The target is a DUF177 domain-containing protein from Verrucomicrobiota, or possibly one domain of it: MKKHLVIDLASLPEEGKSFAGELSQEIFDLPEGDAQPVGPLVYDLWVQRFSSELLLTGTLSAPFEFTCVRTLHPFVQTIHLEGAAVSVEIGREGELDVTEGLREEVLINFPVDPRCEEGDVPQKCEIDSRYLSVDKVPEDGLPTPPRAGSDDRWSALDKLKDQKDQL

The starting binder is a nanobody, numbered sequentially rather than by an antibody scheme: QVQLQESGGGLVQAGGSLRLSCAGSGRGFEYYDLAWFRQAPGKEREFVSSITAIGGVTVYRDSVKGRFTIARDNAANAVYLQMNSLKPEDTAVYYCAALLVGIERVYWGQGTQVTVSS

Backbone model:
């Protein structure tokens, strides 16, 4: 359960190097009442020295529980940054912890007004039907094809097994 | 991040029943889609059943449909597999799995052995 991404400056090539992995959701440490992480920060970054800073570019993803501004119901939205660019000052030590820089980049990209129709599993932002006095209409065949079939999705991901799967 | 621990495996006679349990820990368990997989000796891991976080939609492998039932209990941070009418071909190590829709990572338990004797 990795809580820090630390870059060894001595081993960093002049042209840069790729870093990919996960950081514990505990790195976000957000106040109660704010959005809360429900999974890790996933990163895939190119890290290169630029003058007195490290420049980290690439992708960042982290899933959060938000409260929908319209329905007031919780929902999950993954904050995904396809073109993240983070700069961290290089200190006097031979290593640099870039974790806070990544955390901040994710946080500044939170939606201003979270809405559940923008979530990872989109939901309709409807007024509670109790106020409209309408009978509950059956969920007649949602026209959206929400998934291709759960076993296909799971099987594809299982076959990626680029992690350690010795147990 | 979620961590998973299976239990309830064992030896059972053909036609018998077992109930597997998977205890989840970590914040946000209720948002994970959950599944059971199994792996028999010398075979690839195969899908058994899944249940979605939103809507509780279940999917079953054809060979277990009608015999196995998946259920989740978010208050207990758990998912279950009730296995009835067990056959020798159901013999395998059974794995619990968890997945967030927005993250391309599957989190696995350690597995529990199920052995069905003739």
């Amino acid at each position: 359960m990795k809580k820090h991404l630390v870059i060894d400056l001595a081993s960093l090539p002049e042209e840069g190097k790729s870093f990919a992995g996960e950081l514990s959701q505990e790195i976000f440490d957000l106040p109660e009442g704010d959005a809360q992480p429900v999974g890790p920060l996933v990163y895939d970054l190119w890290v290169q020295r630029f003058s007195s800073e490290l420049l980290l570019t690439g992708t960042l993803s982290a899933p959060f529980e938000f409260t929908c501004v319209r329905t007031l119901h919780p929902f999950v939205q993954t904050i995904h940054l396809e073109g993240a660019a983070v700069s961290v000052e290089i200190g006097r030590e031979g290593e640099l912890d870039v974790t806070e820089g990544l955390r901040e980049e994710v946080l500044i990209n939170f939606p201003v007004d979270p809405r559940c129709e923008e979530g990872d599993v989109p939901q309709k932002c409807e007024i509670d039907s109790r106020y409209l006095s309408v009978d509950k209409v059956p969920e007649d065949g949602l026209p959206t094809p929400p998934r291709a079939g759960s076993d296909d999705r799971w099987s594809a991901l299982d076959k990626l097994k680029d992690q350690k799967d010795q147990l | 991040q979620v961590q998973l621990q299976e239990s309830g495996g064992g030896l059972v006679q053909a036609g018998g029943s077992l109930r597997l349990s998977c205890a989840g820990s970590g914040r946000g368990f209720e948002y994970y889609d959950l599944a059971w997989f199994r792996q028999a000796p010398g075979k690839e891991r195969e899908f058994v059943s899944s249940i979605t976080a939103i809507g509780g939609v279940t999917v079953y492998r054809d060979s277990v449909k009608g015999r196995f039932t998946i259920a989740r209990d978010n208050a207990a941070n758990a998912v279950y597999l009730q296995m009835n009418s067990l056959k020798p071909e159901d013999t395998a190590v059974y794995y619990c799995a968890a997945l967030l829709v927005g993250i391309e990572r599957v989190y696995w338990g350690q597995g529990t052995q199920v052995t069905v004797s003739s």

The target's site includes a patch of strands and loops around V38, P40, P63 and E65, which faces CDR1 and CDR3, and a helical stretch bearing R153, W154 and L157, which meets both CDR and framework residues. All structures and changes in binding here come from prediction, not measurement. Each candidate is made from, and compared with, the working design, the best so far.

Binder R105, in CDR3, forms a salt bridge with target E22. With R105→Y, would you expect a stronger or weaker binder? Stronger, by prediction, and this becomes the working design. The pose shifts, and the tyrosine lies against target M1, E22 and P40. Broader packing plausibly makes up for the lost charge pair, though the shift may also contribute.

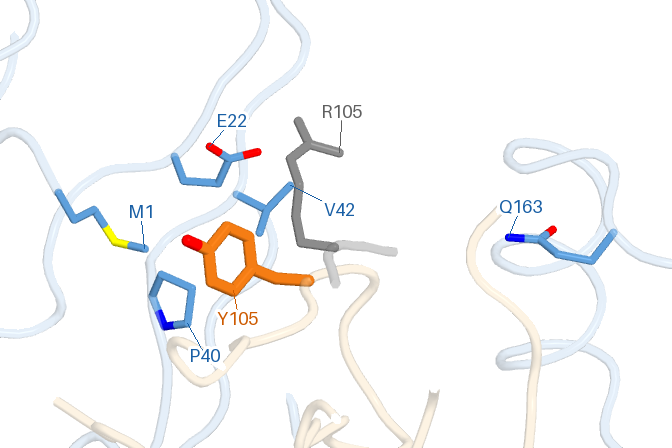
R105→Y, with the old side chain gray, the new one orange, and target residues including M1, E22 and P40 blue. Throughout, dashed lines are the polar contacts of just the one model drawn; the description keeps to bonds found in a majority of the models.

Binder Y32, in CDR1, rests on target V38 and hydrogen-bonds to its backbone. Would Y32→W be a gain or a loss for binding? A large predicted loss. Tryptophan only grazes V38, and neighbouring binder Y31 loses its hold on target E65. The tyrosine hydroxyl probably helps anchor this loop.

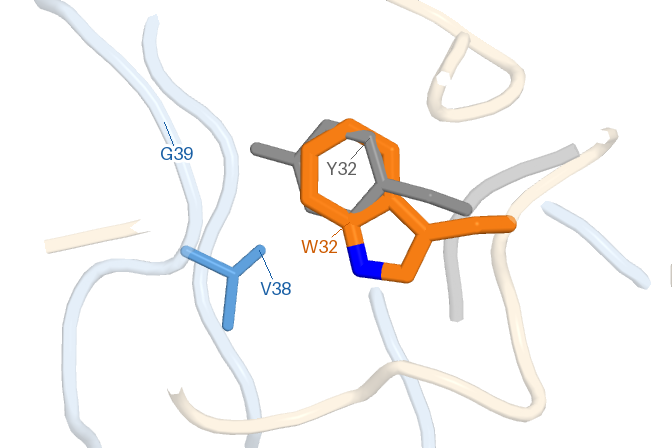
Y32→W beside target V38 and G39.

Binder Y31 (CDR1) touches target E65 and V76, S50 (CDR2) meets target W154, and Y105 covers target M1, E22 and P40. How would you characterise the effect of Y31→N/S50→L/Y105→F? Very unfavourable: predicted binding suffers badly. No reliable pose emerges, and the blame cannot be divided among the mutations.

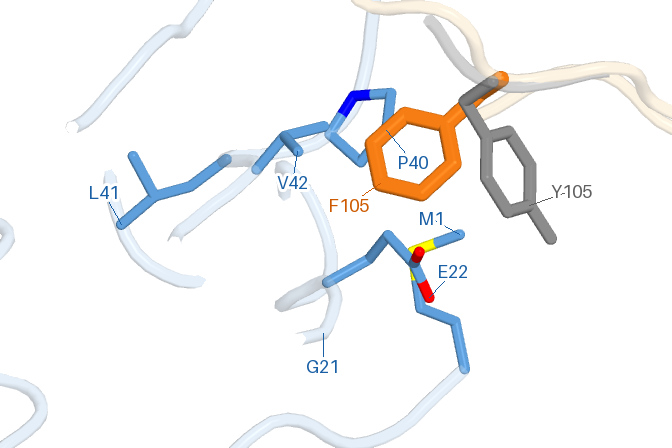
Y105→F, laid onto the earlier pose, near target M1, E22 and P40.

Binder S50 sits against target W154. With S50→R alone, would the binder hold on more firmly? No, less firmly, the model says. Arginine reaches target W154 and L157, but the pose moves and binder F37, F47 and A97 all lose W154. The long side chain seems to crowd the space that receives this tryptophan.

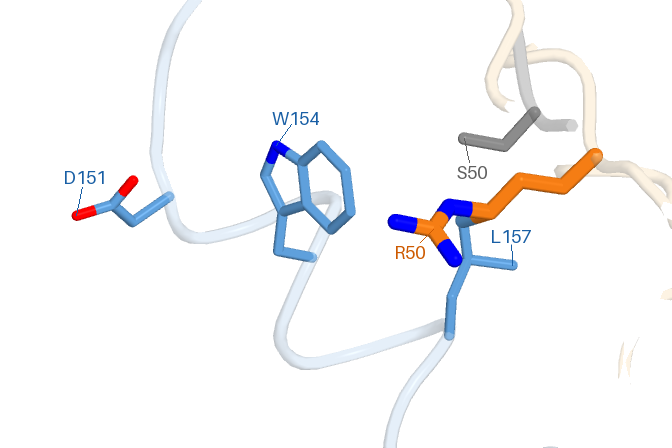
S50→R with target D151, W154 and L157.

Binder Y31 hydrogen-bonds to target E65 and leans on V76. Does the Y31→F candidate gain or lose affinity? It loses a great deal of predicted affinity. In a shifted pose, the ring settles among target P74, F75, V76, V121 and K124. Only a hydroxyl has been removed, which suggests that its bond to E65 positions the loop in a way that extra packing cannot replace.

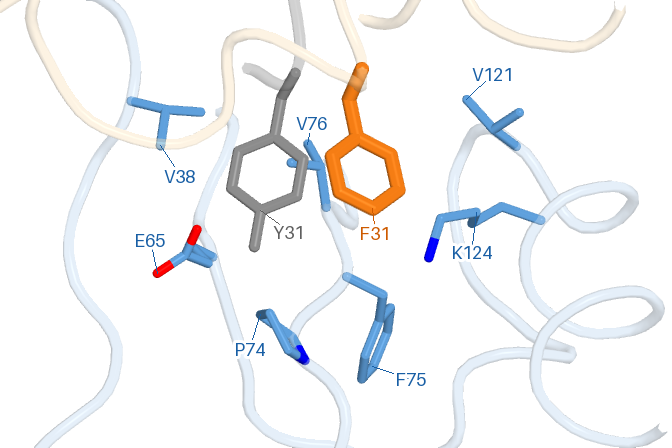
Y31→F with target E65, P74, F75 and V76.

Binder R27 (CDR1) touches target Q36, while in CDR3, L100 meets target P63 and I103 meets target P40, V42 and P63. What is your estimate: does R27→T/L100→Y/I103→T strengthen, weaken or preserve binding? It weakens it greatly, by the computed estimate. With no trustworthy pose, disturbed nonpolar packing is only a possible cause.

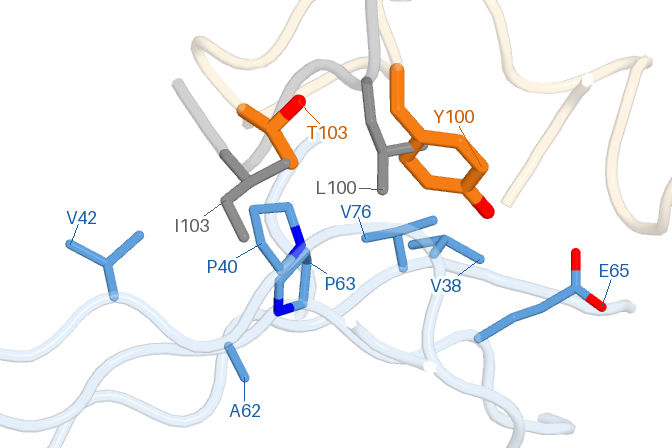
I103→T and L100→Y near target P40, V42 and P63.

Binder Y32 bonds to the target's V38 backbone, V59 (CDR2) brushes target S150, and V106 (CDR3) rests on target L157. Would Y32→W/V59→I/V106→P make a stronger or weaker binder? Much weaker, by prediction, with no dependable placement. Y32→W is harmful alone and may suffice to explain this.

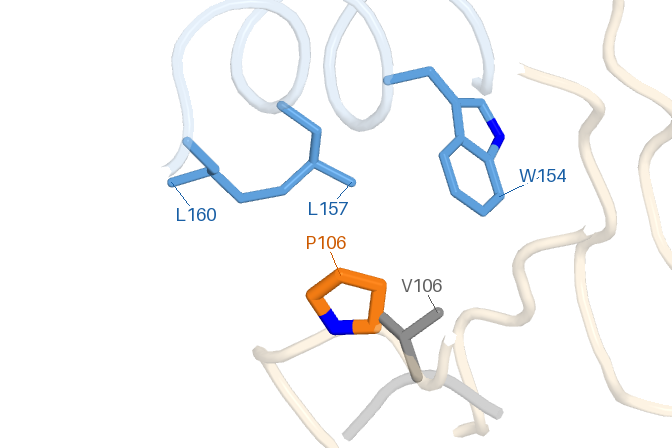
V106→P with target W154, L157 and L160.

Binder L34 (CDR1) scarcely reaches target W154, and T52 and G55 in CDR2 make no lasting contact. Would L34→S/T52→D/G55→D be a gain or a loss? A predicted gain, and all three mutations enter the working design. Binder D52 forms a salt bridge with target R147, D55 lightly touches target Q123 and R147, and S34 stays marginal. The new charge pair is a plausible reason, though it is not tested alone.

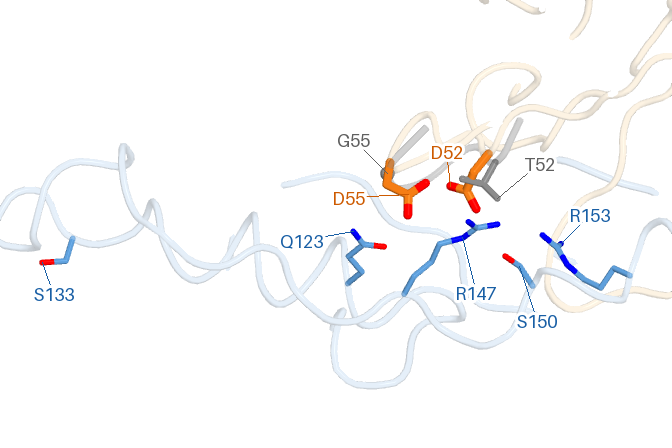
T52→D and G55→D near target Q123, R147 and R153.

Binder Y31 still contacts target E65 and V76. What effect would Y31→Q have? A very unfavourable one in the model, which finds no convincing pose. Glutamine can donate a hydrogen bond but has no ring. Taken with the phenylalanine result, this suggests that the site needs tyrosine's ring and hydroxyl together.

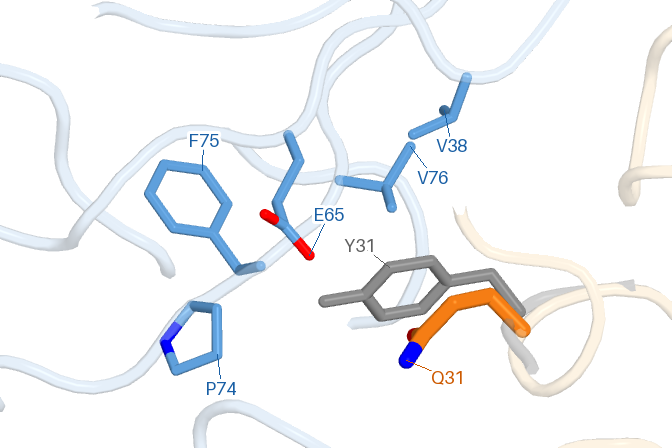
Y31→Q, laid onto the earlier pose, near target V38, E65 and V76.

Binder R27 now pairs with target E32, I103 lies on target P40, V42 and P63, and Y105 on target M1, E22 and P40. Would R27→K/I103→E/Y105→F hold the target more firmly? No, far less firmly, by prediction, and the pose is uncertain. A charge on that nonpolar patch could be costly, but the other mutations may share the blame.

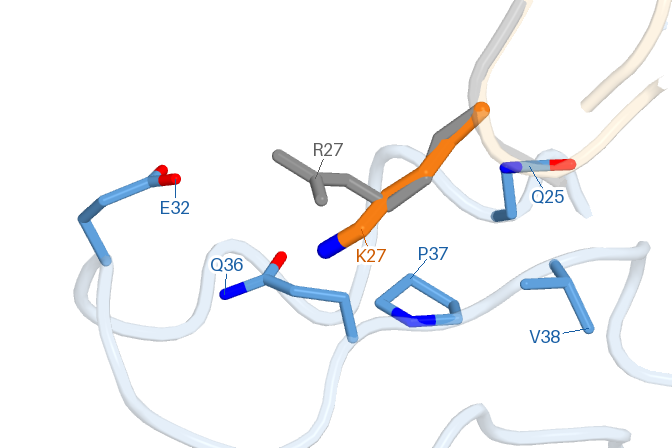
R27→K, laid onto the earlier pose, near target E32 and Q36.

Binder Y32 holds target V38, while Y105 and its CDR3 neighbour Y107 share target M1 and P40. Does Y32→D/Y105→W/Y107→F gain or lose affinity? Computed affinity falls sharply, and no clear binding arrangement appears. Losing the bond to the target's V38 backbone is one possible contributor.

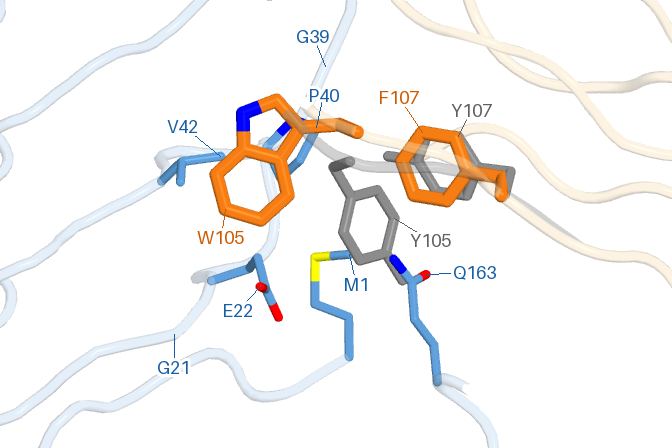
Y105→W and Y107→F, laid onto the earlier pose, near target M1, E22 and P40.

Binder R27 contacts target E32 and Q36, S50 meets target W154, and L100 meets target P63. Would you estimate that R27→L/S50→H/L100→Y strengthens, weakens or preserves binding? It weakens predicted binding severely. The candidate removes a charge partner and enlarges two interface side chains, but without a credible pose the cause stays open.

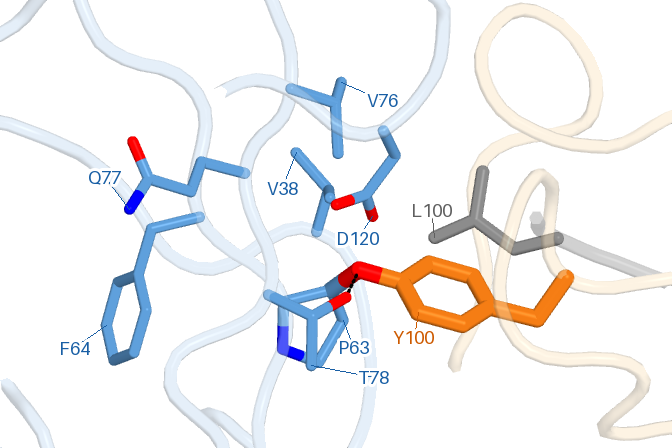
L100→Y with target V38, P63 and V76.

Binder E104, in CDR3, only skims target V42. Would E104→R give a stronger or weaker binder? A much weaker one, in the prediction. Arginine hardly reaches target L160, and binder Y32 loses its packing against target V38. These small contact changes do not explain so large a drop.

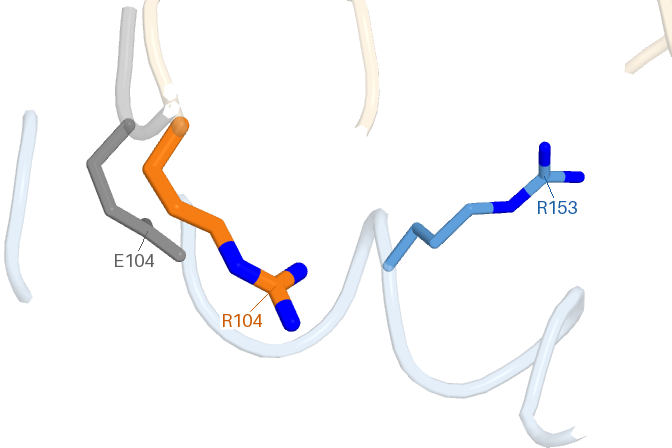
E104→R with target R153.

Binder Y105 lies against target M1, E22 and P40. Would the reversal Y105→R be a gain or a loss? Neither, by prediction, so the working design keeps tyrosine. Arginine restores the salt bridge to target E22 and touches V42. In this background, charge pairing and aromatic packing appear comparable, so tyrosine's earlier advantage may depend on context.

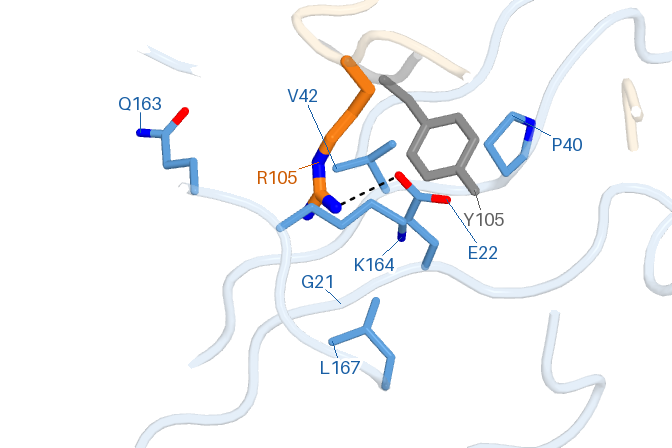
Y105→R with target E22, P40 and V42.

Binder A35 (CDR1) touches target W154, V59 has no stable contact, and L99 (CDR3) lies against target R153 and W154. How would you characterise A35→G/V59→Q/L99→D? Favourable: predicted binding improves, and the working design takes all three. Binder D99 forms a salt bridge with R153 while still touching W154, G35 and Q59 make only faint contact, and binder D55 gains a hydrogen bond to target Q123. Matching the arginine's charge probably helps, though no mutation is isolated.

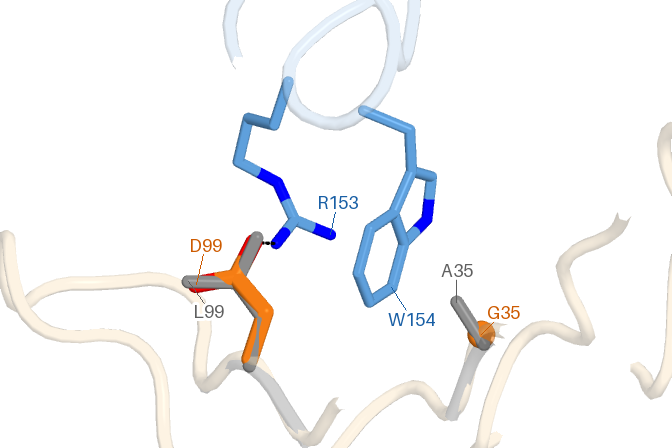
L99→D and A35→G with target R153 and W154.

Binder R27 pairs with target E32, D33 (CDR1) bridges target R147 and R153, and G102 (CDR3) brushes target S61, T78 and D120. Would R27→T/D33→E/G102→R grip more firmly? No, far less firmly, as modelled. Binder R102 gains a salt bridge to D120, but T27 loses E32, and E33 keeps R153 without R147. The lost pairs may outweigh the new one, or position 102 may need glycine.

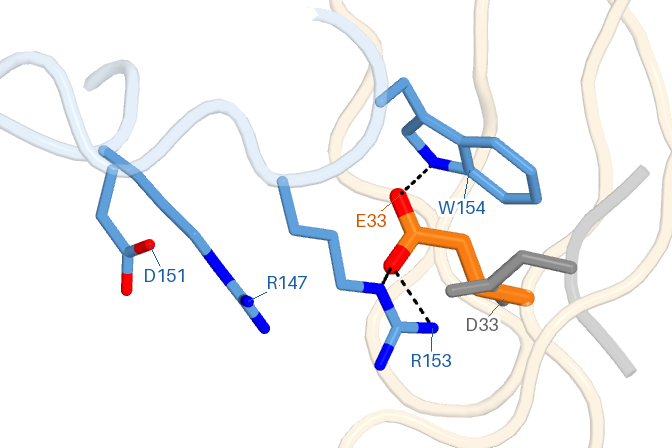
D33→E with target R147, R153 and W154.

Binder D33 pairs with target R147 and R153, S50 meets target W154, and V101 (CDR3) grazes target T78, D120 and those arginines. Does D33→W/S50→F/V101→D gain or lose affinity? It is predicted to lose heavily, with no settled pose. Removing the acid at 33 and adding bulky rings near W154 are both plausible causes.

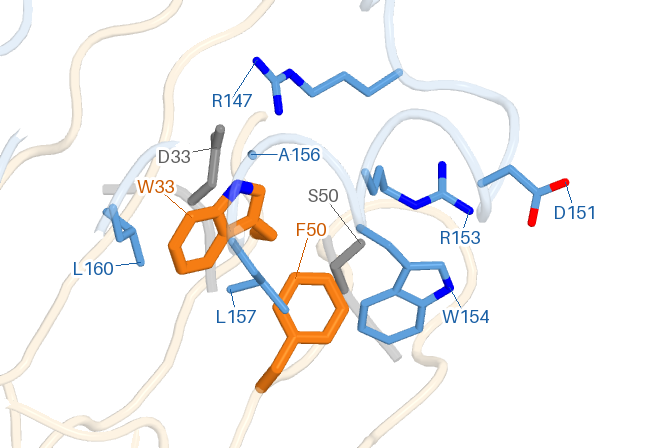
D33→W and S50→F near target R147, R153 and W154.

Binder G102 makes only glancing contact with target S61, T78 and D120. Does G102→P, by your estimate, strengthen, weaken or preserve binding? It greatly weakens computed binding. Proline presses against T78 and D120, but the pose shifts: binder Y31 and Y32 lose packing on target V38, and D33 loses target R147. Glycine's flexibility or small size may be what lets the other contacts form.

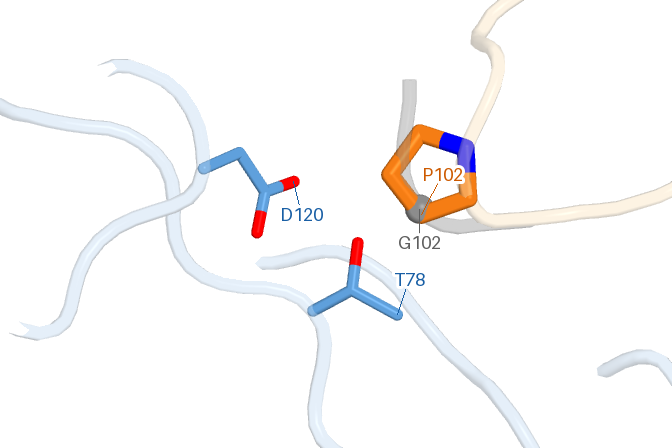
G102→P with target T78 and D120.

The best design overall carries L34→S/A35→G/T52→D/G55→D/V59→Q/L99→D/R105→Y and is predicted to bind far better than the start: QVQLQESGGGLVQAGGSLRLSCAGSGRGFEYYDSGWFRQAPGKEREFVSSIDAIDGVTQYRDSVKGRFTIARDNAANAVYLQMNSLKPEDTAVYYCAADLVGIEYVYWGQGTQVTVSS

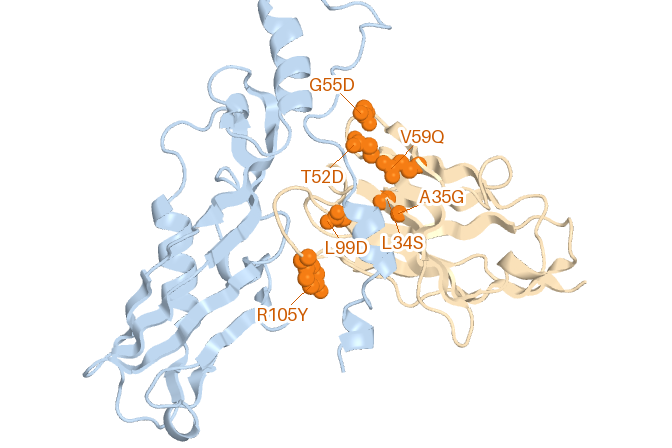
The final complex, with the target pale blue, the binder pale orange and the side chains that differ from the start as orange spheres.

The predictions favour a binder with aspartates at 33, 52 and 99 facing target R147 and R153, and another at 55 near target Q123. They favour tyrosines at binder 31 and 32, bonding to target E65 and the V38 backbone. Target W154 appears to need room beside binder F37 and F47, with a small residue at 50. Binder L100 and I103 supply nonpolar packing around target P63, and binder R27 pairs with target E32, though none of these is tested alone. Binder position 105 accepts tyrosine or arginine. The predictions argue against replacing the tyrosines at 31 and 32, adding bulk at 50, or placing proline at 102 or arginine at 104.